User: The target is an HTH arsR-type domain-containing protein from Bacteria, and the binder is a 70-residue minibinder.
Target sequence: MDTTDFIDQQEHIETAARALKAIAHPLRLKILCVLGGAEICVQDIVEAVGTSQSNISQHLAIMRDKRVLLARKDANRVYYRIGDPRTLQLIGLMREAFCGEPCRPAKRN
Starting binder sequence: SLEAFEALLRELSRSGSPAARRVARRYREAIDYAEGMLAGMKDEARKREVMEEVAEFFRRRLLEWVRANQ

Co-folded model of the target and the binder:
């Protein structure tokens, strides 16, 4: 491993640490559960989560700045998606307990 | 704390309902995945700080689930 690869690896790990701290928040976790693997505009996120748009936008900006989310502007709408695959995998592991989904029967392997 | 979270997972895994055991398994997988995201971090104090914070958040969420399903 050369010096450039080592520095890139440490920054990648530090980005993961910041992402974990960012998602350890009740409202941000609910937003992530609403997003899942989809790309959703701010208006639809607000409707699904059920709190003010300004509050949602603040948390979306925090997660974008921490590189958890990616934003895309299309005409007069802003769309968000989970851009960190590690975060997406983590949400998938915790779907029942994190997202308030009903208990489901055990799935086949 | 991570210690308190792991104690809760052990309790639910041993003595919990089938639903509680399944949820505890999910939380164990999630905390293990989170730790894996930090594998190779040189700053051990930073790594422990993050893991303790995540574990405490997970513990609170799990307790909320347990209370809701009593």
């Amino acid at each position: 491993m050369d010096t450039t690869d080592f520095i890139d690896q440490q920054e990648h790990i530090e980005t993961a640490a910041r992402a974990l701290k960012a998602i350890a928040h009740p409202l941000r976790l609910k937003i992530l559960c609403v997003l899942g693997g989809a790309e959703i505009c701010v208006q639809d996120i607000v409707e699904a989560v059920g709190t003010s748009q300004s509050n949602i936008s603040q948390h979306l900006a925090i997660m974008r700045d921490k590189r958890v989310l990616l934003a895309r502007k299309d005409a007069n709408r802003v769309y968000y998606r989970i851009g960190d695959p590690r975060t997406l995998q983590l949400i998938g592991l915790m779907r029942e307990a994190f997202c308030g989904e009903p208990c489901r029967p055990a799935k086949r392997n | 704390s991570l210690e308190a979270f792991e104690a809760l997972l052990r309790e639910l895994s041993r003595s919990g309902s089938p639903a509680a055991r399944r949820v505890a398994r999910r939380y164990r997988e999630a905390i293990d995945y989170a730790e894996g995201m930090l594998a190779g971090m040189k700053d051990e104090a930073r790594k422990r700080e993050v893991m303790e914070e995540v574990a405490e958040f997970f513990r609170r969420r799990l307790l909320e689930w347990v209370r809701a399903n009593q």

Reply: Everything said here about structure or binding comes from computation; none of it has been measured.

User: Trial 1 is Tyr27Met/Lys42Arg. Tyr27, on the binder's helix 2, packs against the target's Met94 and Ala97, and Lys42, in the loop after that helix, against Phe6. What changes?

Reply: Very little: the pair is predicted to leave binding about the same, so the starting design remains the working design. Met27 rests on Met94 and Phe98, Arg42 touches Phe6 and Gln10, and Glu49 loses its salt bridge with the target's Lys21. Both edits probably pass because they conserve character, one greasy and one positively charged.

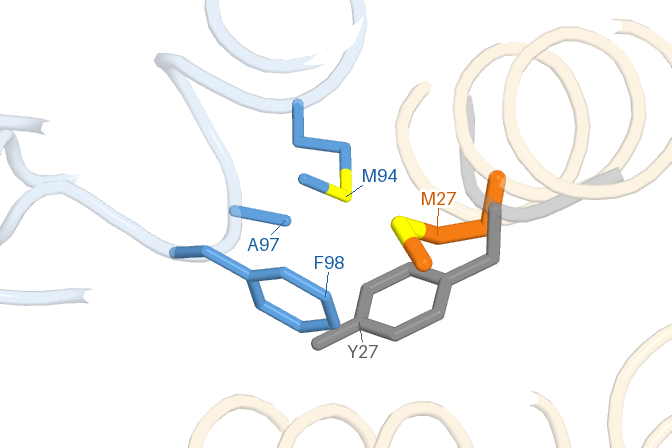
Close-up of Tyr27Met near the target's Met94, Ala97 and Phe98, with the old side chain gray, the new one orange and the target's residues blue. Here and below, any dashes link polar atoms that lie close in one sampled model; the text follows the consensus of the predictions, so the two can differ.

User: Trial 2 is Leu38Asn/Lys42Gly. Leu38, late in helix 2, packs on the target's Ala16, Ala17 and Leu20; Lys42 touches Phe6.

Reply: This one is predicted to impair binding severely, and the working design stands. The model can't place the variant with confidence, so its new contacts are unknown. A likely factor is polar Asn38 facing a nonpolar patch, though Gly42 also removes a side chain.

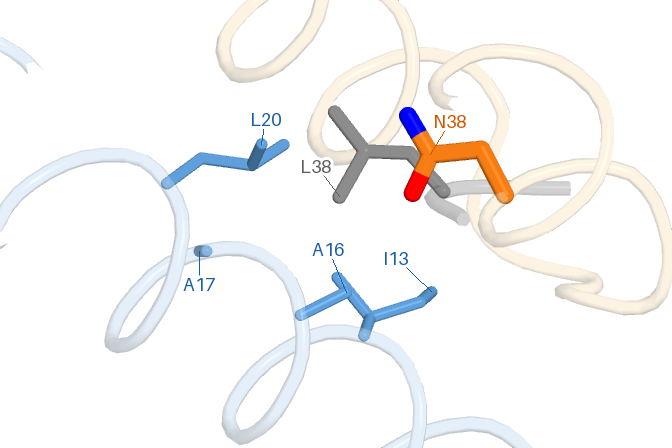
Leu38Asn beside the target's Ile13, Ala16, Ala17 and Leu20.

User: Trial 3 is Tyr33Gln/Arg61Pro. Tyr33, mid-helix 2, packs on the target's Arg86, Gln89, Leu90 and Leu93. Arg61, on helix 3, packs on Phe98 and its side chain hydrogen-bonds to that residue's backbone.

Reply: Binding is predicted to be impaired by a wide margin, so nothing is carried forward. No reliable docked structure emerges. Proline tends to disrupt helices and can't replace arginine's hydrogen bond, while Gln33 gives up an aromatic ring; the trial doesn't separate the two.

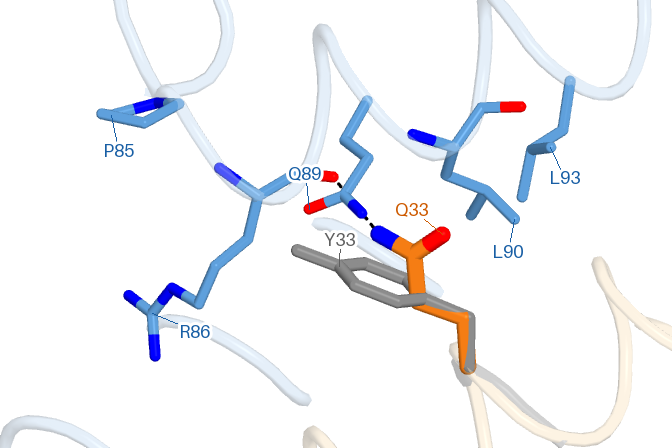
Tyr33Gln with the target's Pro85, Arg86, Gln89, Leu90 and Leu93.

User: Trial 4 is Met37Ala/Leu38Ala/Val50Leu/Glu53Asp. On helix 2, Met37 packs on the target's Ala16, Leu20 and Arg86, and Leu38 on Ala16, Ala17 and Leu20. On helix 3, Val50 packs on Leu20 and Lys21, and Glu53 packs on Lys21 and forms a salt bridge with it.

Reply: The set is predicted to impair binding greatly, and the working design is unchanged. The interface can't be modelled dependably, so replacement contacts can't be read. The two alanines remove much nonpolar bulk around Leu20, which may matter most, but four edits moved together.

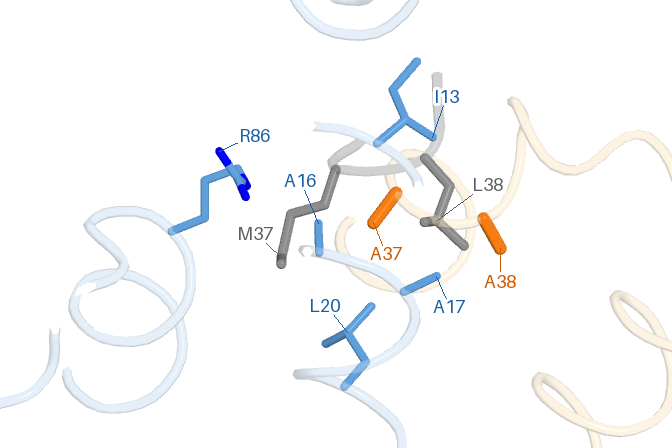
Met37Ala and Leu38Ala near the target's Ile13, Ala16, Ala17, Leu20 and Arg86.

User: Trial 5 is Arg26Glu/Tyr33Trp. Arg26, on helix 2, only grazes the target's Leu93 and Met94; Tyr33 has its broad contact with Arg86, Gln89, Leu90 and Leu93. Does a larger ring help?

Reply: Not in this pairing, which is predicted to impair binding heavily; the working design stays. The predicted pose is too uncertain to interpret. Trp33 may be too bulky, and Glu26 reverses a charge, but the contacts can't say which counts.

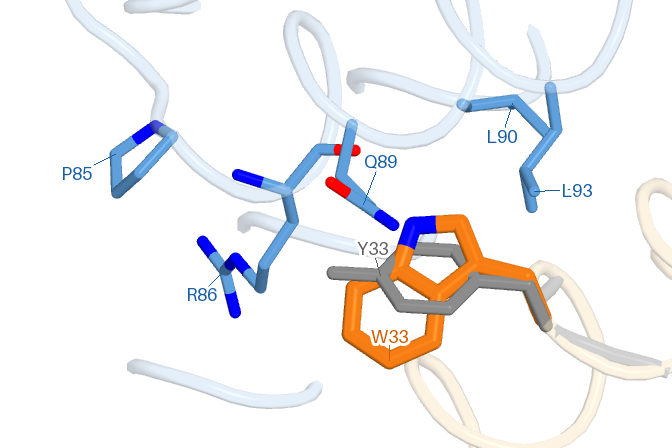
Tyr33Trp, with the variant laid onto the earlier design's pose, near the target's Pro85, Arg86, Gln89, Leu90 and Leu93.

User: Trial 6 is Ala4Glu/Ala30Leu/Tyr33Leu/Arg61Gln. Ala4, on helix 1, has no steady target contact. Ala30 packs on the target's Met94, Tyr33 on Arg86, Gln89, Leu90 and Leu93, and Arg61 on Phe98, with its hydrogen bond to the backbone there.

Reply: The combination is predicted to impair binding by a large amount and is dropped. Again the model settles on no trustworthy arrangement. Leu30 may crowd a spot that small alanine fills, but the edits aren't isolated.

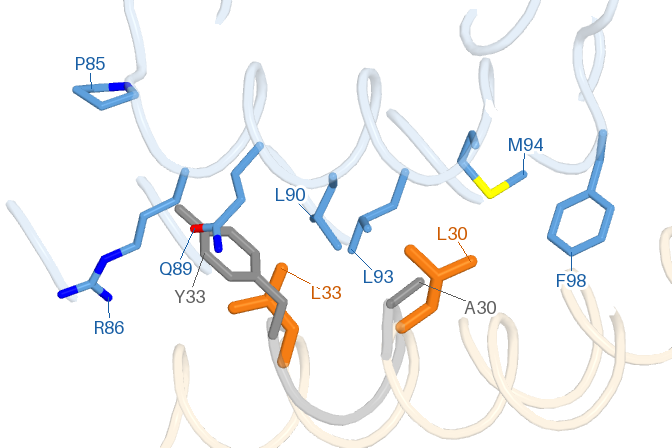
Tyr33Leu and Ala30Leu near the target's Pro85, Arg86, Gln89, Leu90, Leu93, Met94 and Phe98.

User: Trial 7 is Arg26Ala/Tyr27Leu/Ala34Val/Ala39Arg. Arg26 grazes the target's Leu93 and Met94, Tyr27 packs on Met94 and Ala97, Ala34 on Leu20, and Ala39, in the loop, just brushes Ile13.

Reply: Binding is predicted to be much impaired, and the working design holds. With no dependable pose, the new contacts stay unknown. Arg39 brings charge near nonpolar Ile13, one possible problem among four edits.

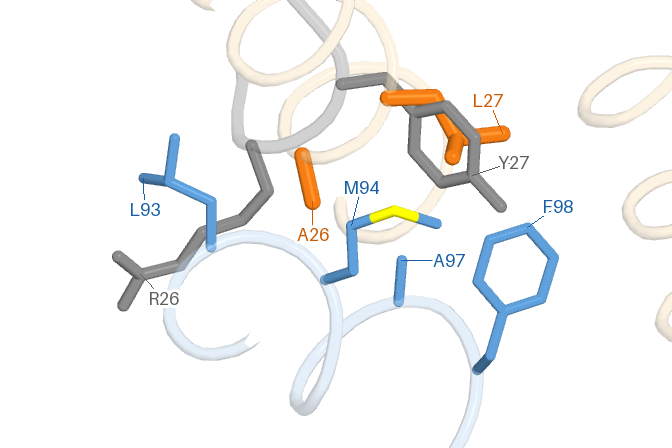
Tyr27Leu and Arg26Ala near the target's Leu93, Met94, Ala97 and Phe98.

User: Trial 8 is Arg26Asp/Tyr27Val/Lys42Arg/Glu49Lys. Arg26 and Tyr27 sit as before, Lys42 touches the target's Phe6, and Glu49, on helix 3, forms a salt bridge with Lys21.

Reply: This set is predicted to impair binding drastically, so it isn't kept. The modelled complex is not firm enough to describe. Lys49 would swap an attraction to the target's Lys21 for repulsion, a plausible contributor alongside the other changes.

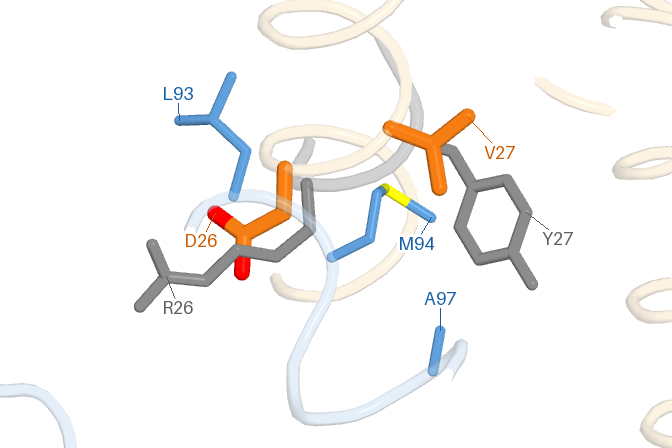
Arg26Asp and Tyr27Val, with the variant laid onto the earlier design's pose, near the target's Leu93, Met94 and Ala97.

User: Trial 9 is Val23Ala/Tyr27Met/Tyr33Leu/Lys42Arg, still on the starting design. Val23, on helix 2, scarcely meets the target's Ala97. Tyr27 packs on Met94 and Ala97, Tyr33 on Arg86, Gln89, Leu90 and Leu93, and Lys42 on Phe6.

Reply: Together they are predicted to improve binding, and all four are carried into the new working design. Ala23 now packs on Ala97, Met27 on Met94, Ala97 and Phe98, and Leu33 on just Gln89 and Leu90. Arg42 touches Phe6 and Gln10, and its backbone hydrogen-bonds to Gln10. Met27 and Arg42 alone made little difference in trial 1, so the gain probably involves Ala23, Leu33 or both.

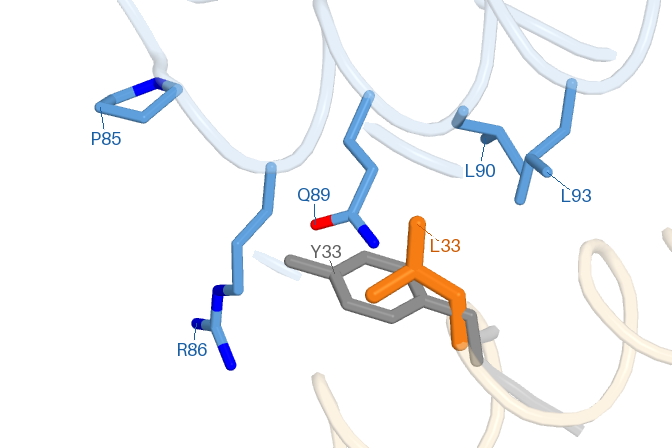
Tyr33Leu near the target's Pro85, Arg86, Gln89, Leu90 and Leu93.

User: Trial 10, on that new design, is Met27Tyr/Arg42Lys/Val50Thr/Arg61Gln. Met27 and Arg42 have the contacts just given, Val50 packs on the target's Ala17, Leu20 and Lys21, and Arg61 on Phe98.

Reply: It is predicted to impair binding strongly; the working design keeps its residues. Tyr27 holds the same three neighbours, but Lys42 loses steady contact, Thr50 no longer reaches Ala17, and Gln61 has only faint contact with Leu29 and Phe98. Gly40's backbone hydrogen bond to Gln10 goes too. More polar Thr50 may suit this greasy patch less well, but no single edit can be blamed.

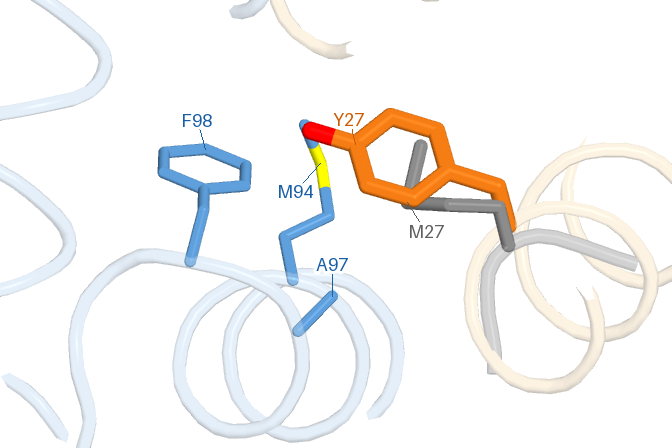
Met27Tyr near the target's Met94, Ala97 and Phe98.

User: Trial 11 is Ala34Asn/Leu38Met. Ala34, on helix 2, packs on the target's Leu20, and Leu38 on Ala16, Ala17 and Leu20.

Reply: The pair is predicted to impair binding by a wide margin, leaving the working design as it was. Its pose is unresolved. Polar Asn34 against Leu20 is a reasonable suspect, since Met38 at least stays nonpolar.

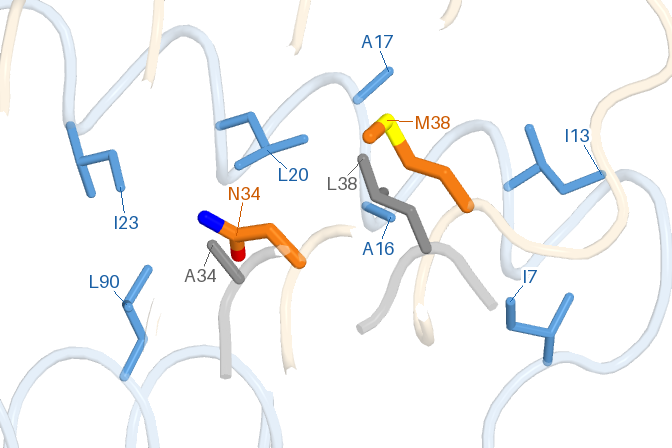
Leu38Met and Ala34Asn near the target's Ile7, Ile13, Ala16, Ala17, Leu20, Ile23 and Leu90.

User: Trial 12 is Arg22Asp/Ala34Leu/Met41Pro/Phe58Leu. Arg22's side chain, on helix 2, hydrogen-bonds to the target's backbone at Glu96 and Ala97. Ala34 packs on Leu20, Met41, in the loop, on Ile13, and Phe58, on helix 3, on Leu90 and Met94.

Reply: Binding is predicted to be severely impaired, and none of these edits is kept. No confident contacts can be listed. Asp22 would put negative charge near the target's Glu96, which may repel it, but three other sites changed as well.

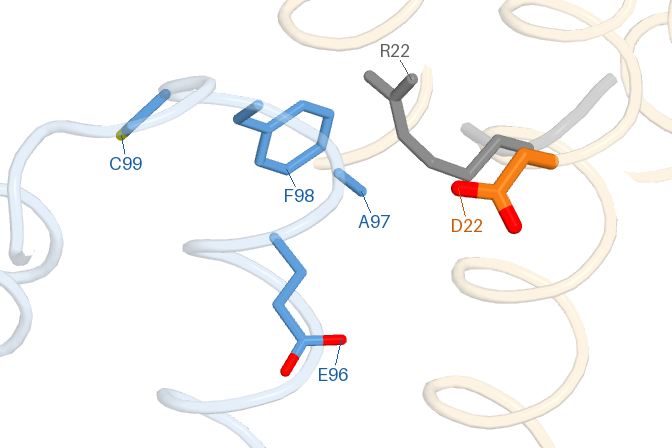
Arg22Asp near the target's Glu96, Ala97, Phe98 and Cys99.

User: Trial 13 is Leu33Met/Phe57Tyr. Leu33 packs on the target's Gln89 and Leu90; Phe57, on helix 3, packs on Ala24, His25, Pro26 and Leu29. These look like mild swaps.

Reply: Even so, they are predicted to impair binding greatly, and the working design remains. Met33 keeps both neighbours and Tyr57 loses only His25, while Gly40 and Arg42 lose their backbone hydrogen bonds to Gln10. Tyrosine's added hydroxyl may be unwelcome in a largely nonpolar pocket, but the contacts don't fully explain so large a drop.

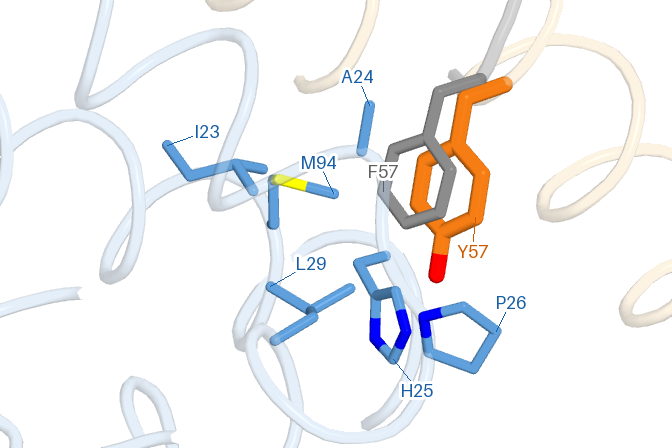
Phe57Tyr near the target's Ile23, Ala24, His25, Pro26, Leu29 and Met94.

User: Trial 14 is Arg26Trp/Ala34Phe/Leu38Met/Arg61Leu. In the working design, Arg26 packs on the target's Glu96 and Ala97 and forms a salt bridge with Glu96. Ala34 packs on Leu20, Leu38 on Ala16, Ala17 and Leu20, and Arg61 on Phe98.

Reply: The set is predicted to impair binding very substantially and goes no further. The model offers no secure pose. Trp26 cannot form the salt bridge with Glu96, which is one likely cost among several.

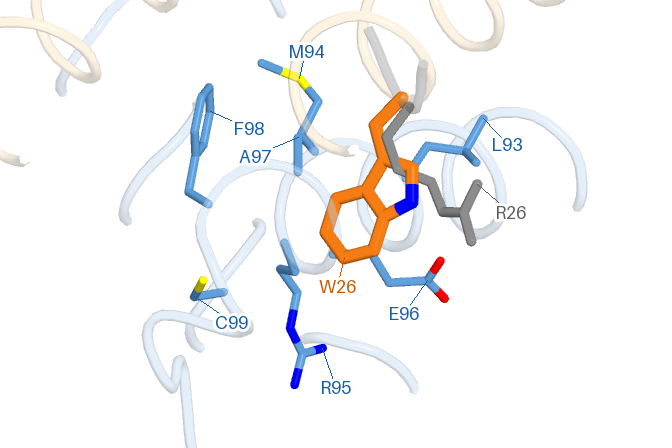
Arg26Trp, with the variant laid onto the earlier design's pose, near the target's Leu93, Met94, Arg95, Glu96, Ala97, Phe98 and Cys99.

User: Trial 15 is Arg26Phe/Leu33Phe/Gly40Ile/Arg61Ser. Arg26 has that salt bridge, Leu33 packs on the target's Gln89 and Leu90, Gly40's backbone hydrogen-bonds to Gln10, and Arg61 packs on Phe98.

Reply: It is predicted to impair binding sharply, with no change to the working design. Phe33 actually gains Arg86 and Leu93, and Ile40 packs on Ile13. Against that, Phe26 has no charge to pair with Glu96, the loop's backbone hydrogen bonds to Gln10 vanish, and Ser61 hardly reaches Phe98. Those losses may outweigh the extra packing.

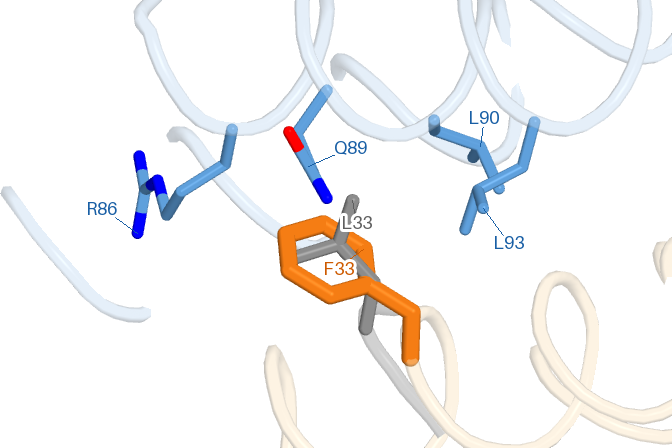
Leu33Phe near the target's Arg86, Gln89, Leu90 and Leu93.

User: Trial 16 is Ala23Ser/Ala39Asn/Met41Glu/Glu53Lys. Ala23 packs on the target's Ala97, Ala39 brushes Ile13, Met41 packs on Ile13, and Glu53 packs on and salt-bridges Lys21.

Reply: Binding is predicted to be badly impaired, so the edits are left out. Ser23 still packs on Ala97 and adds a side-chain hydrogen bond to its backbone, but Glu41 barely meets Ile13, Asn39 has no steady contact, and Lys53 moves to Ala24. The loop's backbone hydrogen bonds to Gln10 are lost. Lys53 also brings positive charge where Lys21 favors negative, a likely part of the harm.

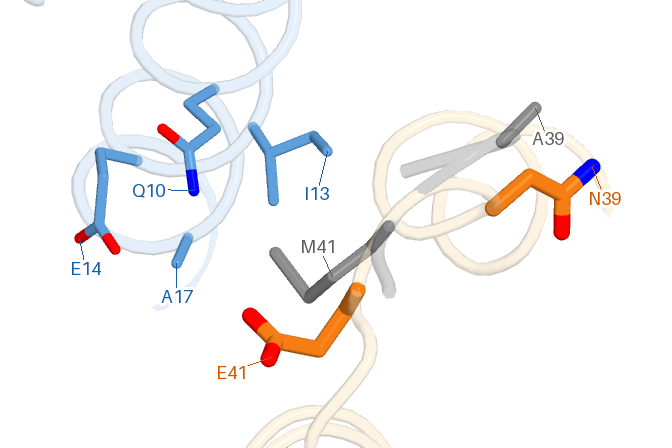
Met41Glu and Ala39Asn near the target's Gln10, Ile13, Glu14 and Ala17.

User: Trial 17 is Glu29Gln/Ala34Val. Both are on helix 2: Glu29 packs on the target's Leu93, and Ala34 on Leu20.

Reply: This pair is predicted to improve binding, and both edits join the working design. Gln29 keeps Leu93, while Val34 touches Leu90 as well as Leu20. Met37 and Leu38 each lose contact with Ala16. Valine's extra nonpolar bulk probably helps, though Gln29's share is untested.

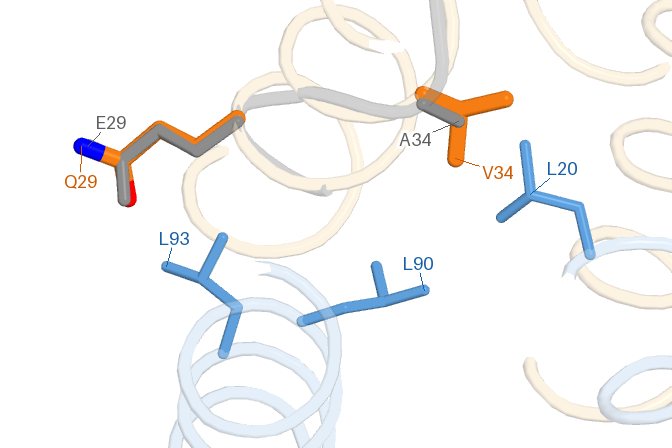
Ala34Val and Glu29Gln near the target's Leu20, Leu90 and Leu93.

User: Trial 18, on the updated design, is Leu33Lys/Met37Thr/Glu53Trp/Leu62Val. Leu33 packs on the target's Gln89 and Leu90, Met37 on Leu20 and Arg86, Glu53 on Lys21 with its salt bridge, and Leu62, on helix 3, only skims Phe98.

Reply: The four are predicted to impair binding profoundly, and the working design is untouched. Their pose is too unsure to yield contacts. Lys33 would set a charge against nonpolar Leu90, and Trp53 cannot keep the salt bridge; either could contribute.

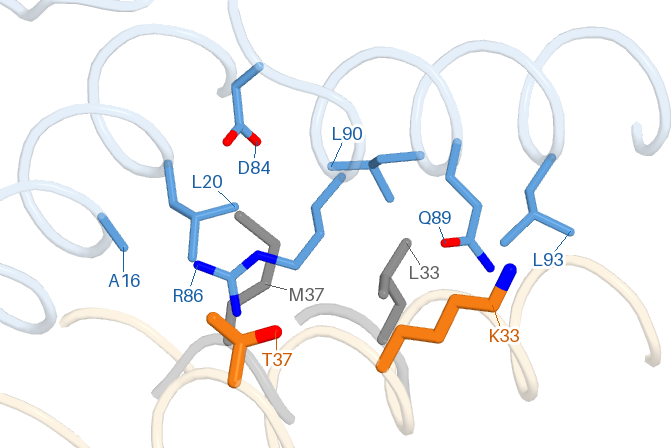
Met37Thr and Leu33Lys, with the variant laid onto the earlier design's pose, near the target's Ala16, Leu20, Asp84, Arg86, Gln89, Leu90 and Leu93.

User: Which design is the overall best, then?

Reply: The one formed in trial 17, predicted to bind better than the start. It carries Val23Ala/Tyr27Met/Glu29Gln/Tyr33Leu/Ala34Val/Lys42Arg.
Final binder sequence: SLEAFEALLRELSRSGSPAARRAARRMRQAIDLVEGMLAGMRDEARKREVMEEVAEFFRRRLLEWVRANQ

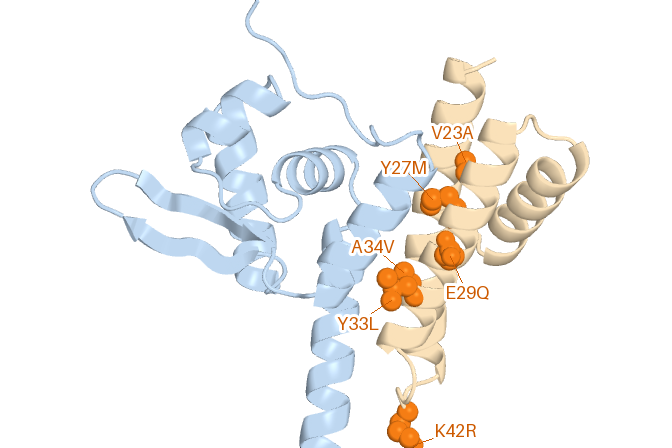
The whole final complex, with the target pale blue, the binder pale orange and the side chains that differ from the start as orange spheres.

User: What does this target want from a binder?

Reply: The predictions favor a greasy stripe along helix 2. Leu33, Val34, Met37 and Leu38 cover the target's Leu20, Leu90 and neighbours, with small Ala23 and nonpolar Met27 near Ala97. Polar or charged replacements in that stripe appear only in failed trials. Size matters too: Val34 is in the best design, while Leu34 and Phe34 occur only in poor combinations.

On helix 3, they favor keeping Val50, Val54, Phe57 and Phe58 as nonpolar packing, although Val54 was never varied. Charges should complement the target: Glu49 and Glu53 face Lys21, Arg46 faces Glu14, and Arg22 and Arg26 sit by Glu96. Reversing charge at 22, 26, 49 or 53 always accompanied a large predicted loss.

In the loop, Gly40 and Arg42 offer backbone hydrogen bonds to Gln10, and Met41 covers Ile13. It seems wise to avoid proline, or a charge at 41.

Most of these edits came in groups, so they are leads rather than proven rules. Even mild swaps such as Leu33Met/Phe57Tyr fared badly, which argues for changing few positions at a time.